Design review of a minibinder against FliW

The target is the bacterial flagellar assembly factor FliW.

Target sequence: MLLETRQFGPMEITDDDIIRFPKGILGFEELEQYVIVDHTDSRPFRWLQCVDMPDLAFVVVNPIVFFPDYRVEVHAKEVADIGVDDPHDVEILVIVTIPSQIEQMAINLQGPLLINAVNRTAKQLVLTSSEYTVQHSITEQLSHIQKLKERHPAAIVELTR

Starting binder sequence: SKLTKKFINILKKLQKKVRSKGLTREERRELFEEFKEKLKKELGDEVNEIMEALASAVLLVDL

In silico complex, binder last:
Amino acid sequence: MLLETRQFGPMEITDDDIIRFPKGILGFEELEQYVIVDHTDSRPFRWLQCVDMPDLAFVVVNPIVFFPDYRVEVHAKEVADIGVDDPHDVEILVIVTIPSQIEQMAINLQGPLLINAVNRTAKQLVLTSSEYTVQHSITEQLSHIQKLKERHPAAIVELTR
Amino acid sequence: SKLTKKFINILKKLQKKVRSKGLTREERRELFEEFKEKLKKELGDEVNEIMEALASAVLLVDL
Repeated sequence: MLLETRQFGPMEITDDDIIRFPKGILGFEELEQYVIVDHTDSRPFRWLQCVDMPDLAFVVVNPIVFFPDYRVEVHAKEVADIGVDDPHDVEILVIVTIPSQIEQMAINLQGPLLINAVNRTAKQLVLTSSEYTVQHSITEQLSHIQKLKERHPAAIVELTR
Repeated sequence: SKLTKKFINILKKLQKKVRSKGLTREERRELFEEFKEKLKKELGDEVNEIMEALASAVLLVDL
């Protein structure tokens, strides 16, 4: 099928490309279907493109690029609705905000996106930890980042009972 | 830091160019390549892959 996007123009996708958020993303709860668009020049940043809204895409990144110790601790019950059996099958992405005032770029570590790589069902989780916030500055991290490694380990998901 | 401030200033100039001109996708790609050359001239070996990736993201978001 043809996917319309503001940033990338028309793109060919299949049903296997679609990631489903049954409860949507905060502020966009009625929009359930997304595709990850990977643009070589912007790696490690990727775009979570809404299928039904060409103008809506979230900039997403693996949080360990900026925060190597990032981990998600979650009761198995909280991810059962996306069919998680093995936490190694979960991909974690976080939303990056790029506002008009560029120095205010931020990363939302409190609201990660958890994607079940097996069934392509996903949810946004809200972490209750006081250590993470919705507005972590990226610009303060830029001067400390070493050469981007070709491979990054997945962020750690720890299930509790 | 001095490096971060230099990068942000250059990135603001890119953002202003993109917003003022109504560029095609091809013109934005050409502007991005020009911007990468400017980064190398002003920042030298201190330019990293994250800086270039972020510039690409900024250019695409402002469409």

The structures and outcomes described here are computed predictions, plausible but not verified by measurement.

Trial 1. For the Q15K variant, the predicted strength of binding persists. In helix 1 of the binder, Q15 hydrogen-bonds to the backbone of target S100 and rests against target I102. Lysine does both as well, which may explain the tie, although binder R19 loses its hydrogen bond to target S100. The starting design remains the best design so far.

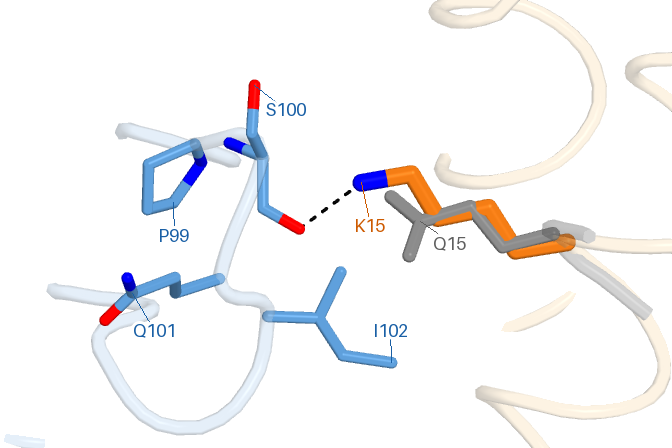
Q15K, with the old side chain in gray, the new one in orange, and target P99, S100, Q101 and I102 in blue. Only one of the repeated predictions is pictured each time, with dashes for its possible hydrogen bonds; some don't hold up in repeat predictions, and the text doesn't count them.

Trial 2. Q15A is predicted to leave the binder about as potent at binding FliW as the best design so far. Alanine still touches target I102, but the hydrogen bonds from binder positions 15 and 19 to target S100 disappear. They seem dispensable, though a new bond from binder S56 to target S42 may compensate. Q15 stays.

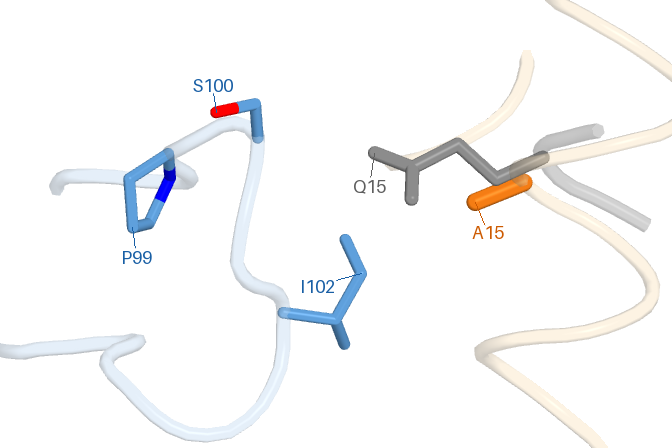
Q15A beside target P99, S100 and I102.

Trial 3. The I8S substitution is roughly neutral with respect to modelled affinity. I8, in binder helix 1, lies against target T139, whereas serine only grazes target I102 and T139. Contacts shift elsewhere too, and gains such as a hydrogen bond from binder T4 to the backbone of target T139 may offset the lost packing. The substitution is not kept.

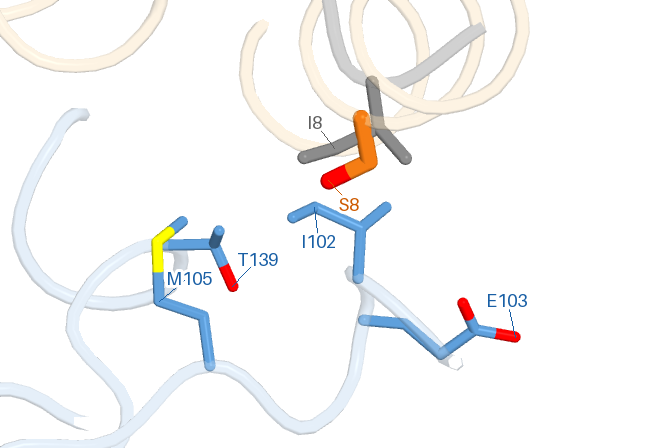
I8S with target I102, E103, M105 and T139.

Trial 4. For the E49I variant, the computed strength of binding holds about steady. E49, in binder helix 3, only brushes target L148, and isoleucine finds no lasting partner on FliW. A hydrophobic side chain presumably has little to offer where it covers no target surface. E49 stays.

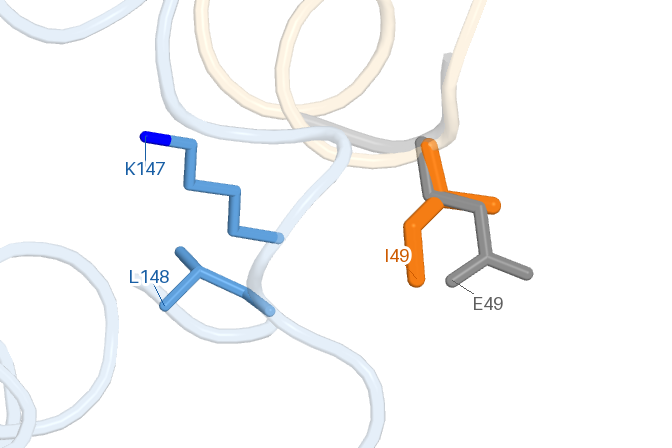
E49I with target K147 and L148.

Trial 5. F32L is expected to leave binding about as strong as in the best design so far. Phenylalanine and leucine both reach from binder helix 2 to target D41, and no other contact changes. In this setting the smaller side chain appears adequate, but it is not carried forward.

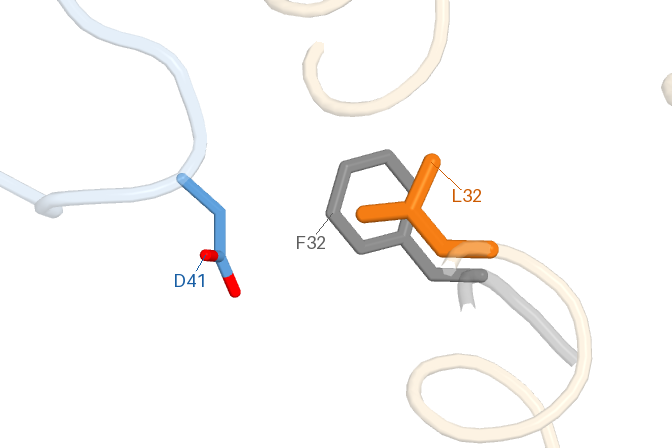
F32L next to target D41.

Trial 6. The D62F substitution enhances predicted affinity for the target. At the end of binder helix 3, D62 has no stable contact with FliW, while phenylalanine lies across the target loop residues I98, P99, S100 and I102. Among other shifts, binder R28 gains a hydrogen bond to the backbone of target Q7. The benefit could come from the ring's packing or from removing aspartate, whose negative charge is generally unfavorable at a helix's C-terminal end. D62F is carried forward.

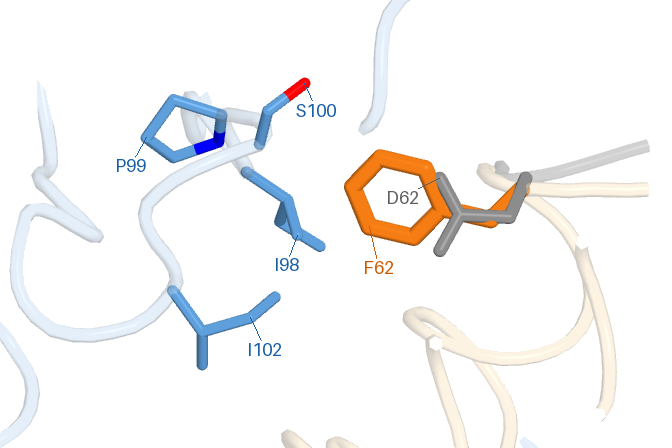
D62F with target I98, P99, S100 and I102.

Trial 7. For the L11F variant, the predicted strength of binding shrinks sharply. Either side chain at this helix 1 position meets target I102, but with phenylalanine, binder Q15 and F62 lose their hold on that residue, and binder R28 loses its bond to target Q7. The ring probably crowds a cluster that fits closely around leucine. L11 stays.

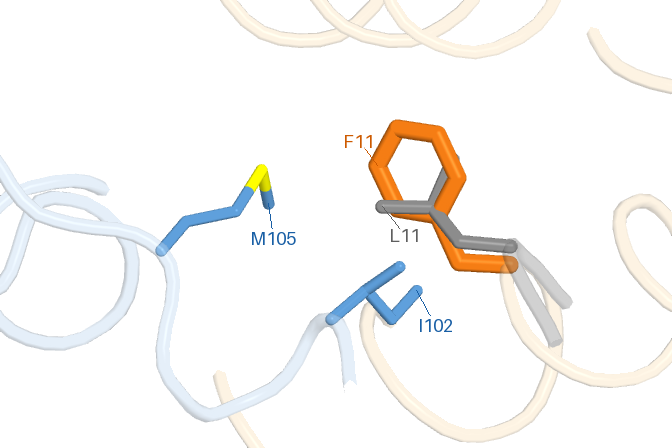
L11F beside target I102 and M105.

Trial 8. S56F is predicted to make the binder more potent at binding FliW than the best design so far. S56, in binder helix 3, sits against target D41 and S42. Phenylalanine keeps both and extends to target H39, which binder L60 gives up, while binder R19 regains its bond to target S100. The broad ring plausibly covers this polar stretch more fully than serine can. S56F is carried forward with D62F.

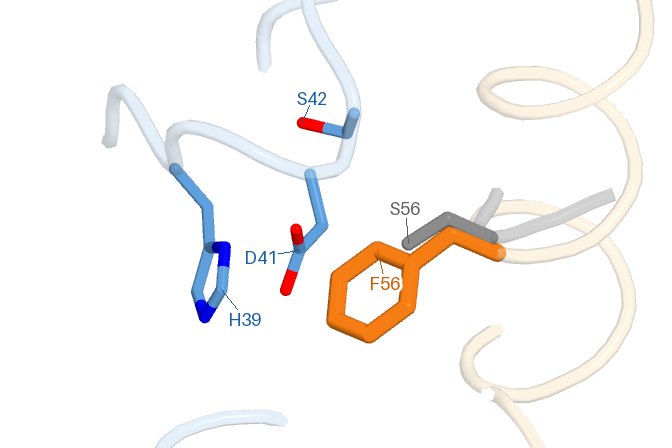
S56F with target H39, D41 and S42.

Trial 9. The F32L substitution, now made alongside F56 and F62, reduces modelled affinity. Leucine still contacts target D41, whose salt bridge switches from binder R29 to binder K36. Since the same substitution is neutral in trial 5, its effect seems to depend on the surroundings, perhaps because binder F56 now also leans on target D41. F32 stays.

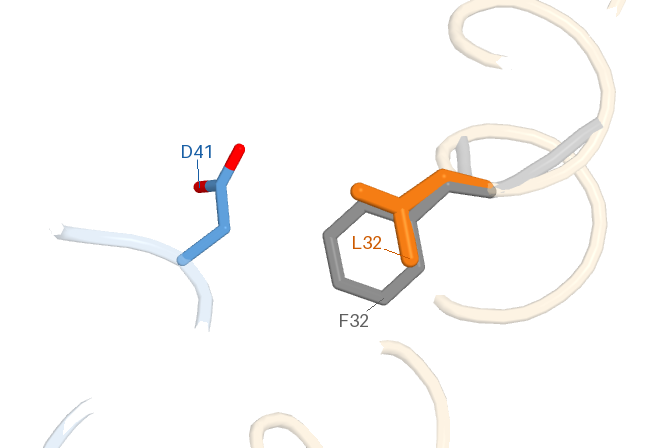
F32L and target D41 in close-up.

Trial 10. For the N48S variant, the expected strength of binding is about unchanged. In the binder loop before helix 3, N48 skims target L142 and I145, and serine instead hydrogen-bonds to target Q146. Such a bond may be worth little if water can satisfy the same groups. The substitution is not kept.

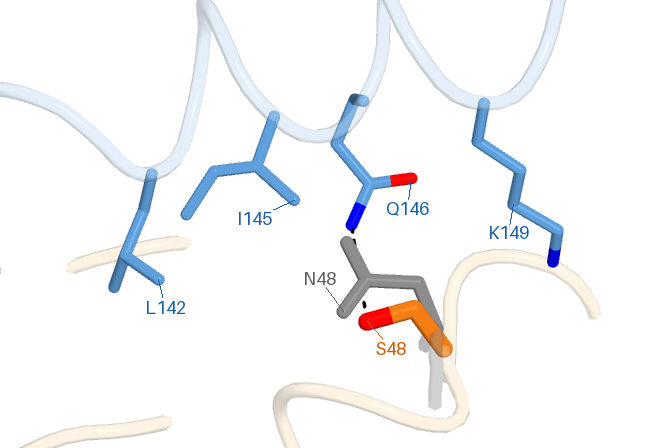
N48S with target L142, I145, Q146 and K149.

Trial 11. F62N is predicted to leave the binder about as potent at binding as the best design so far. Asparagine gives up the ring's contacts with target I98, P99, S100 and I102 and makes no steady ones of its own. This suggests that the gain in trial 6 owes more to removing aspartate than to adding an aromatic group. F62 stays.

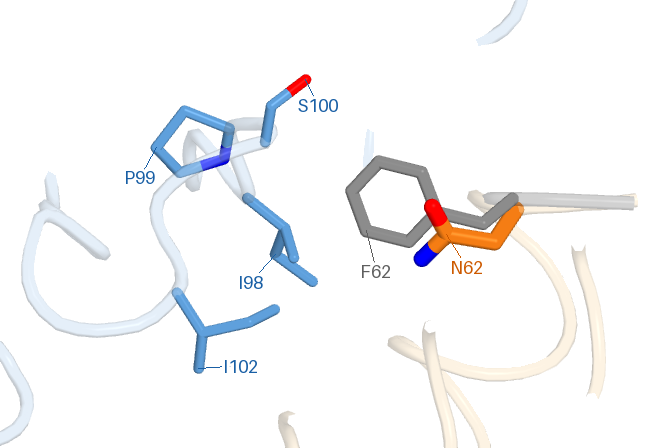
F62N with target I98, P99, S100 and I102.

Trial 12. The A53V substitution greatly reduces computed affinity. A53, in binder helix 3, nestles against target S42 and F45, and valine additionally touches target R43 and P44, while binder R19 loses its bond to target S100. The added contacts probably reflect crowding, with the branched side chain wedged where the helix needs a close approach. A53 stays.

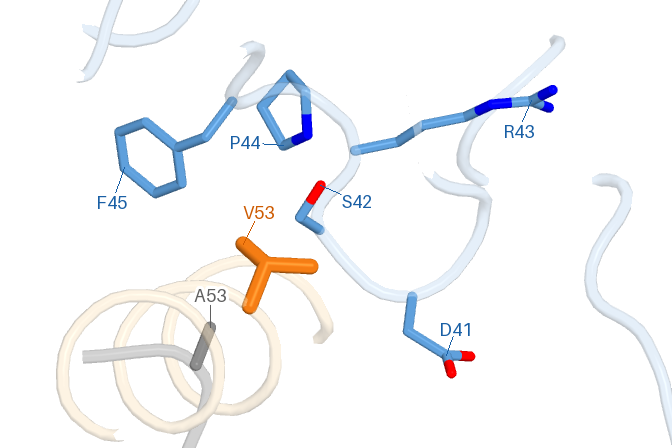
A53V among target D41, S42, R43, P44 and F45.

Trial 13. For the A57V variant, the predicted strength of binding grows. One helical turn beyond binder A53, A57 scarcely reaches target W47 and I98. Valine engages both, along with target S42, F45 and V59, although binder V61 lets go of target I98. The extra methyl groups appear to fill a largely hydrophobic pocket that alanine leaves partly empty. A57V is carried forward with S56F and D62F.

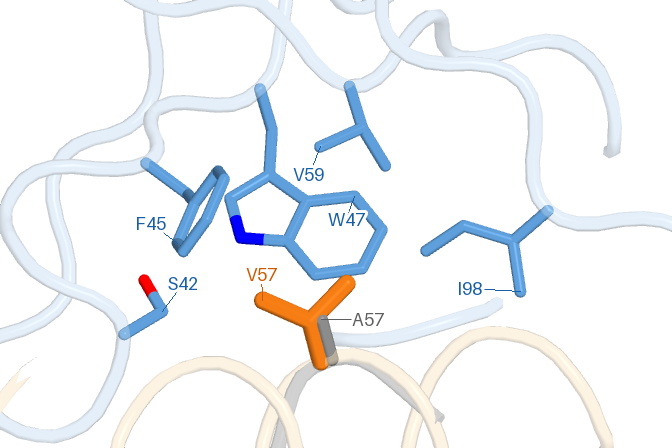
A57V among target S42, F45, W47, V59 and I98.

Trial 14. V57P is expected to render the binder far less potent at binding than the best design so far. Proline retains target F45, V59 and I98 but loses S42 and W47. Despite some new contacts elsewhere, binder R19, R28 and R29 also lose their polar links to FliW. Lacking a backbone amide hydrogen, proline likely distorts helix 3. V57 stays.

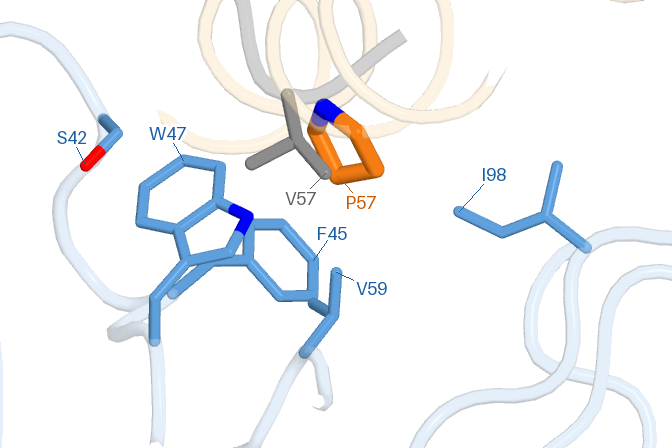
V57P among target S42, F45, W47, V59 and I98.

Trial 15. The L60P substitution severely reduces predicted affinity. L60, in binder helix 3, fits against target Q7, F8 and W47, and its backbone hydrogen-bonds to that glutamine. Proline keeps only a glancing contact with target Q7, and binder Q15 and R19 lose their grip on the target loop around S100. Lost hydrophobic packing and a disturbed helix may both contribute. L60 stays.

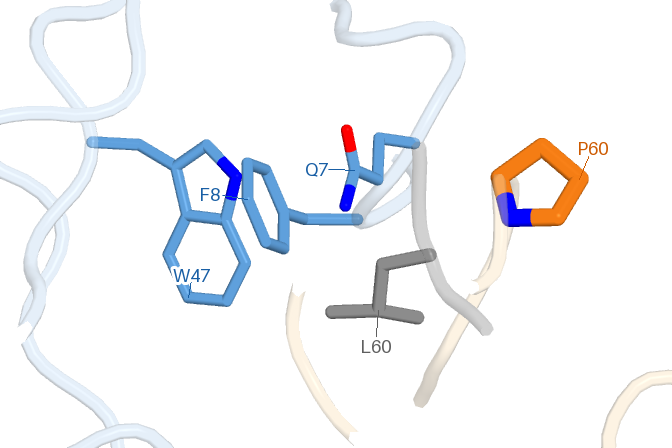
L60P beside target Q7, F8 and W47.

Trial 16. For the I8V variant, the modelled strength of binding persists. Valine preserves isoleucine's contacts from helix 1 to target E103 and T139, and binder M51 picks up target L142. Together with the serine in trial 3, this suggests that the position depends little on side-chain bulk. I8 stays.

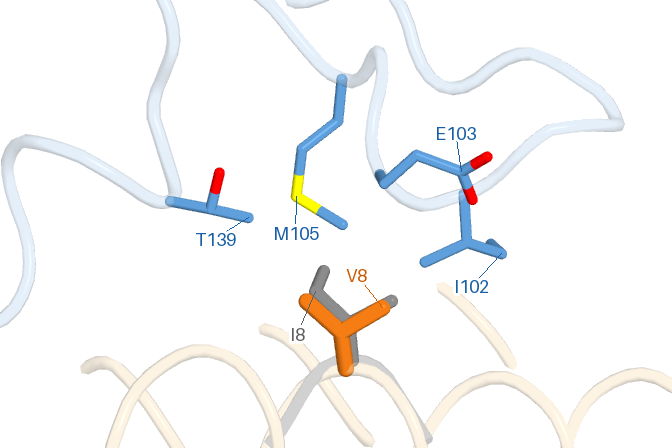
I8V with target I102, E103, M105 and T139.

Trial 17. Q15K, now made on the design carrying F56, V57 and F62, is predicted to leave binding about equally strong. Lysine retains glutamine's contacts with target I102 and the backbone of target S100, and adds a hydrogen bond to that serine's side chain. Binder R19 loses its own bond there and binder V58 leaves target I102, so the exchange seems to balance out. Q15 stays.

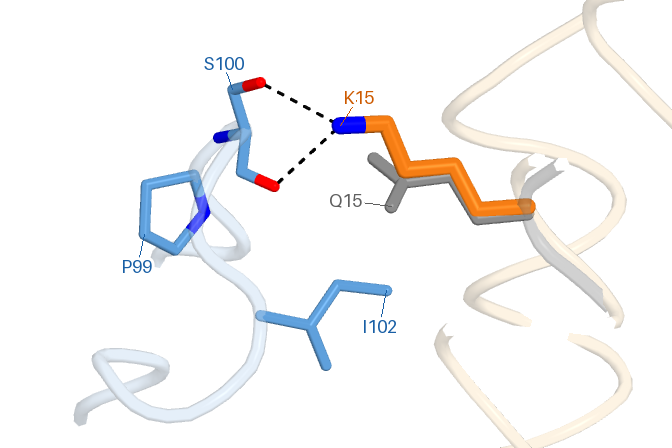
Q15K beside target P99, S100 and I102.

Trial 18. The V61I substitution is essentially neutral for computed affinity. Late in binder helix 3, V61 touches target W47, and isoleucine also reaches target V59 and I98, while binder V57 loses target S42. With V57 already in this hydrophobic pocket, more bulk may have little left to contribute. The substitution is not kept.

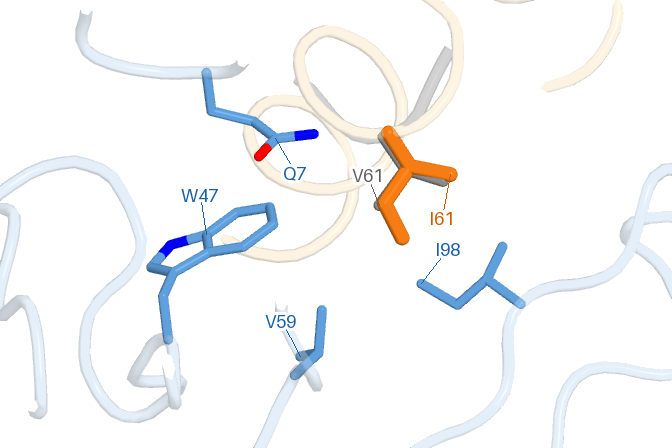
V61I with target Q7, W47, V59 and I98.

Trial 19. For the T4V variant, the predicted strength of binding stays much the same. Near the start of binder helix 1, threonine and the similarly shaped valine both rest on target T139, so the hydroxyl appears unnecessary. Binder V57 again loses target S42 at no evident cost. T4 stays.

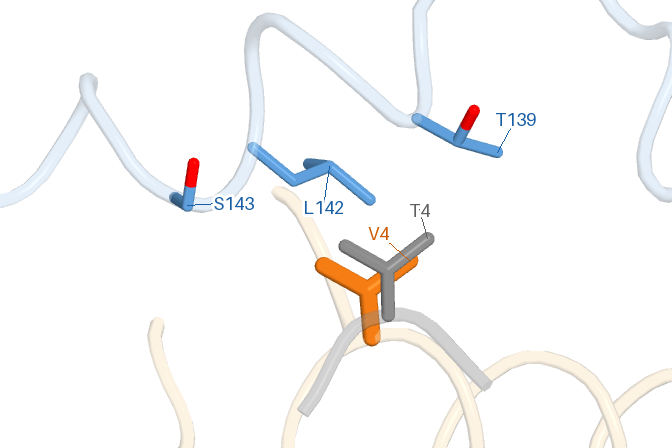
T4V with target T139, L142 and S143.

The best design overall comes from trial 13 and carries S56F, V57 in place of alanine, and D62F. It is predicted to bind far better than the starting design, and its interface is modelled with confidence.

Final binder sequence: SKLTKKFINILKKLQKKVRSKGLTREERRELFEEFKEKLKKELGDEVNEIMEALAFVVLLVFL

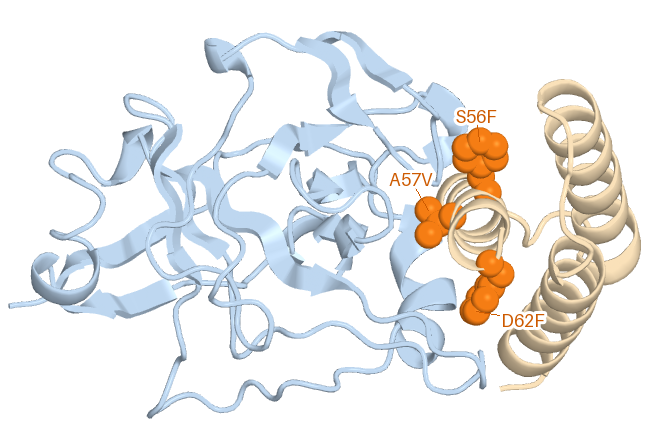
The final complex, with FliW in pale blue, the binder in pale orange, and the S56F, A57V and D62F side chains as orange spheres.

The predictions favor a binder whose helix 3 presents a hydrophobic face sized closely to FliW. Binder position 53 does much better as alanine than valine against target S42 and F45, whereas position 57 prefers valine in the pocket lined by target F45, W47, V59 and I98. Phenylalanine is favored at binder position 56, over target H39, D41 and S42. Leucine suits binder position 60 beside target Q7, F8 and W47, though only proline is compared with it. Binder I50 and L54 extend this face around target F45, but neither is varied.

On the supporting helices, the predictions favor leucine at binder position 11, against target I102, and phenylalanine at position 32, against target D41, once F56 and F62 are present. Binder position 62 appears to want an uncharged residue in place of aspartate, with no clear need for a ring. Binder positions 4, 8, 15, 48, 49 and 61 tolerate the substitutions tried, and added contacts there bring no clear predicted gain. The changes to avoid are extra bulk at binder positions 11 and 53 and proline within helix 3.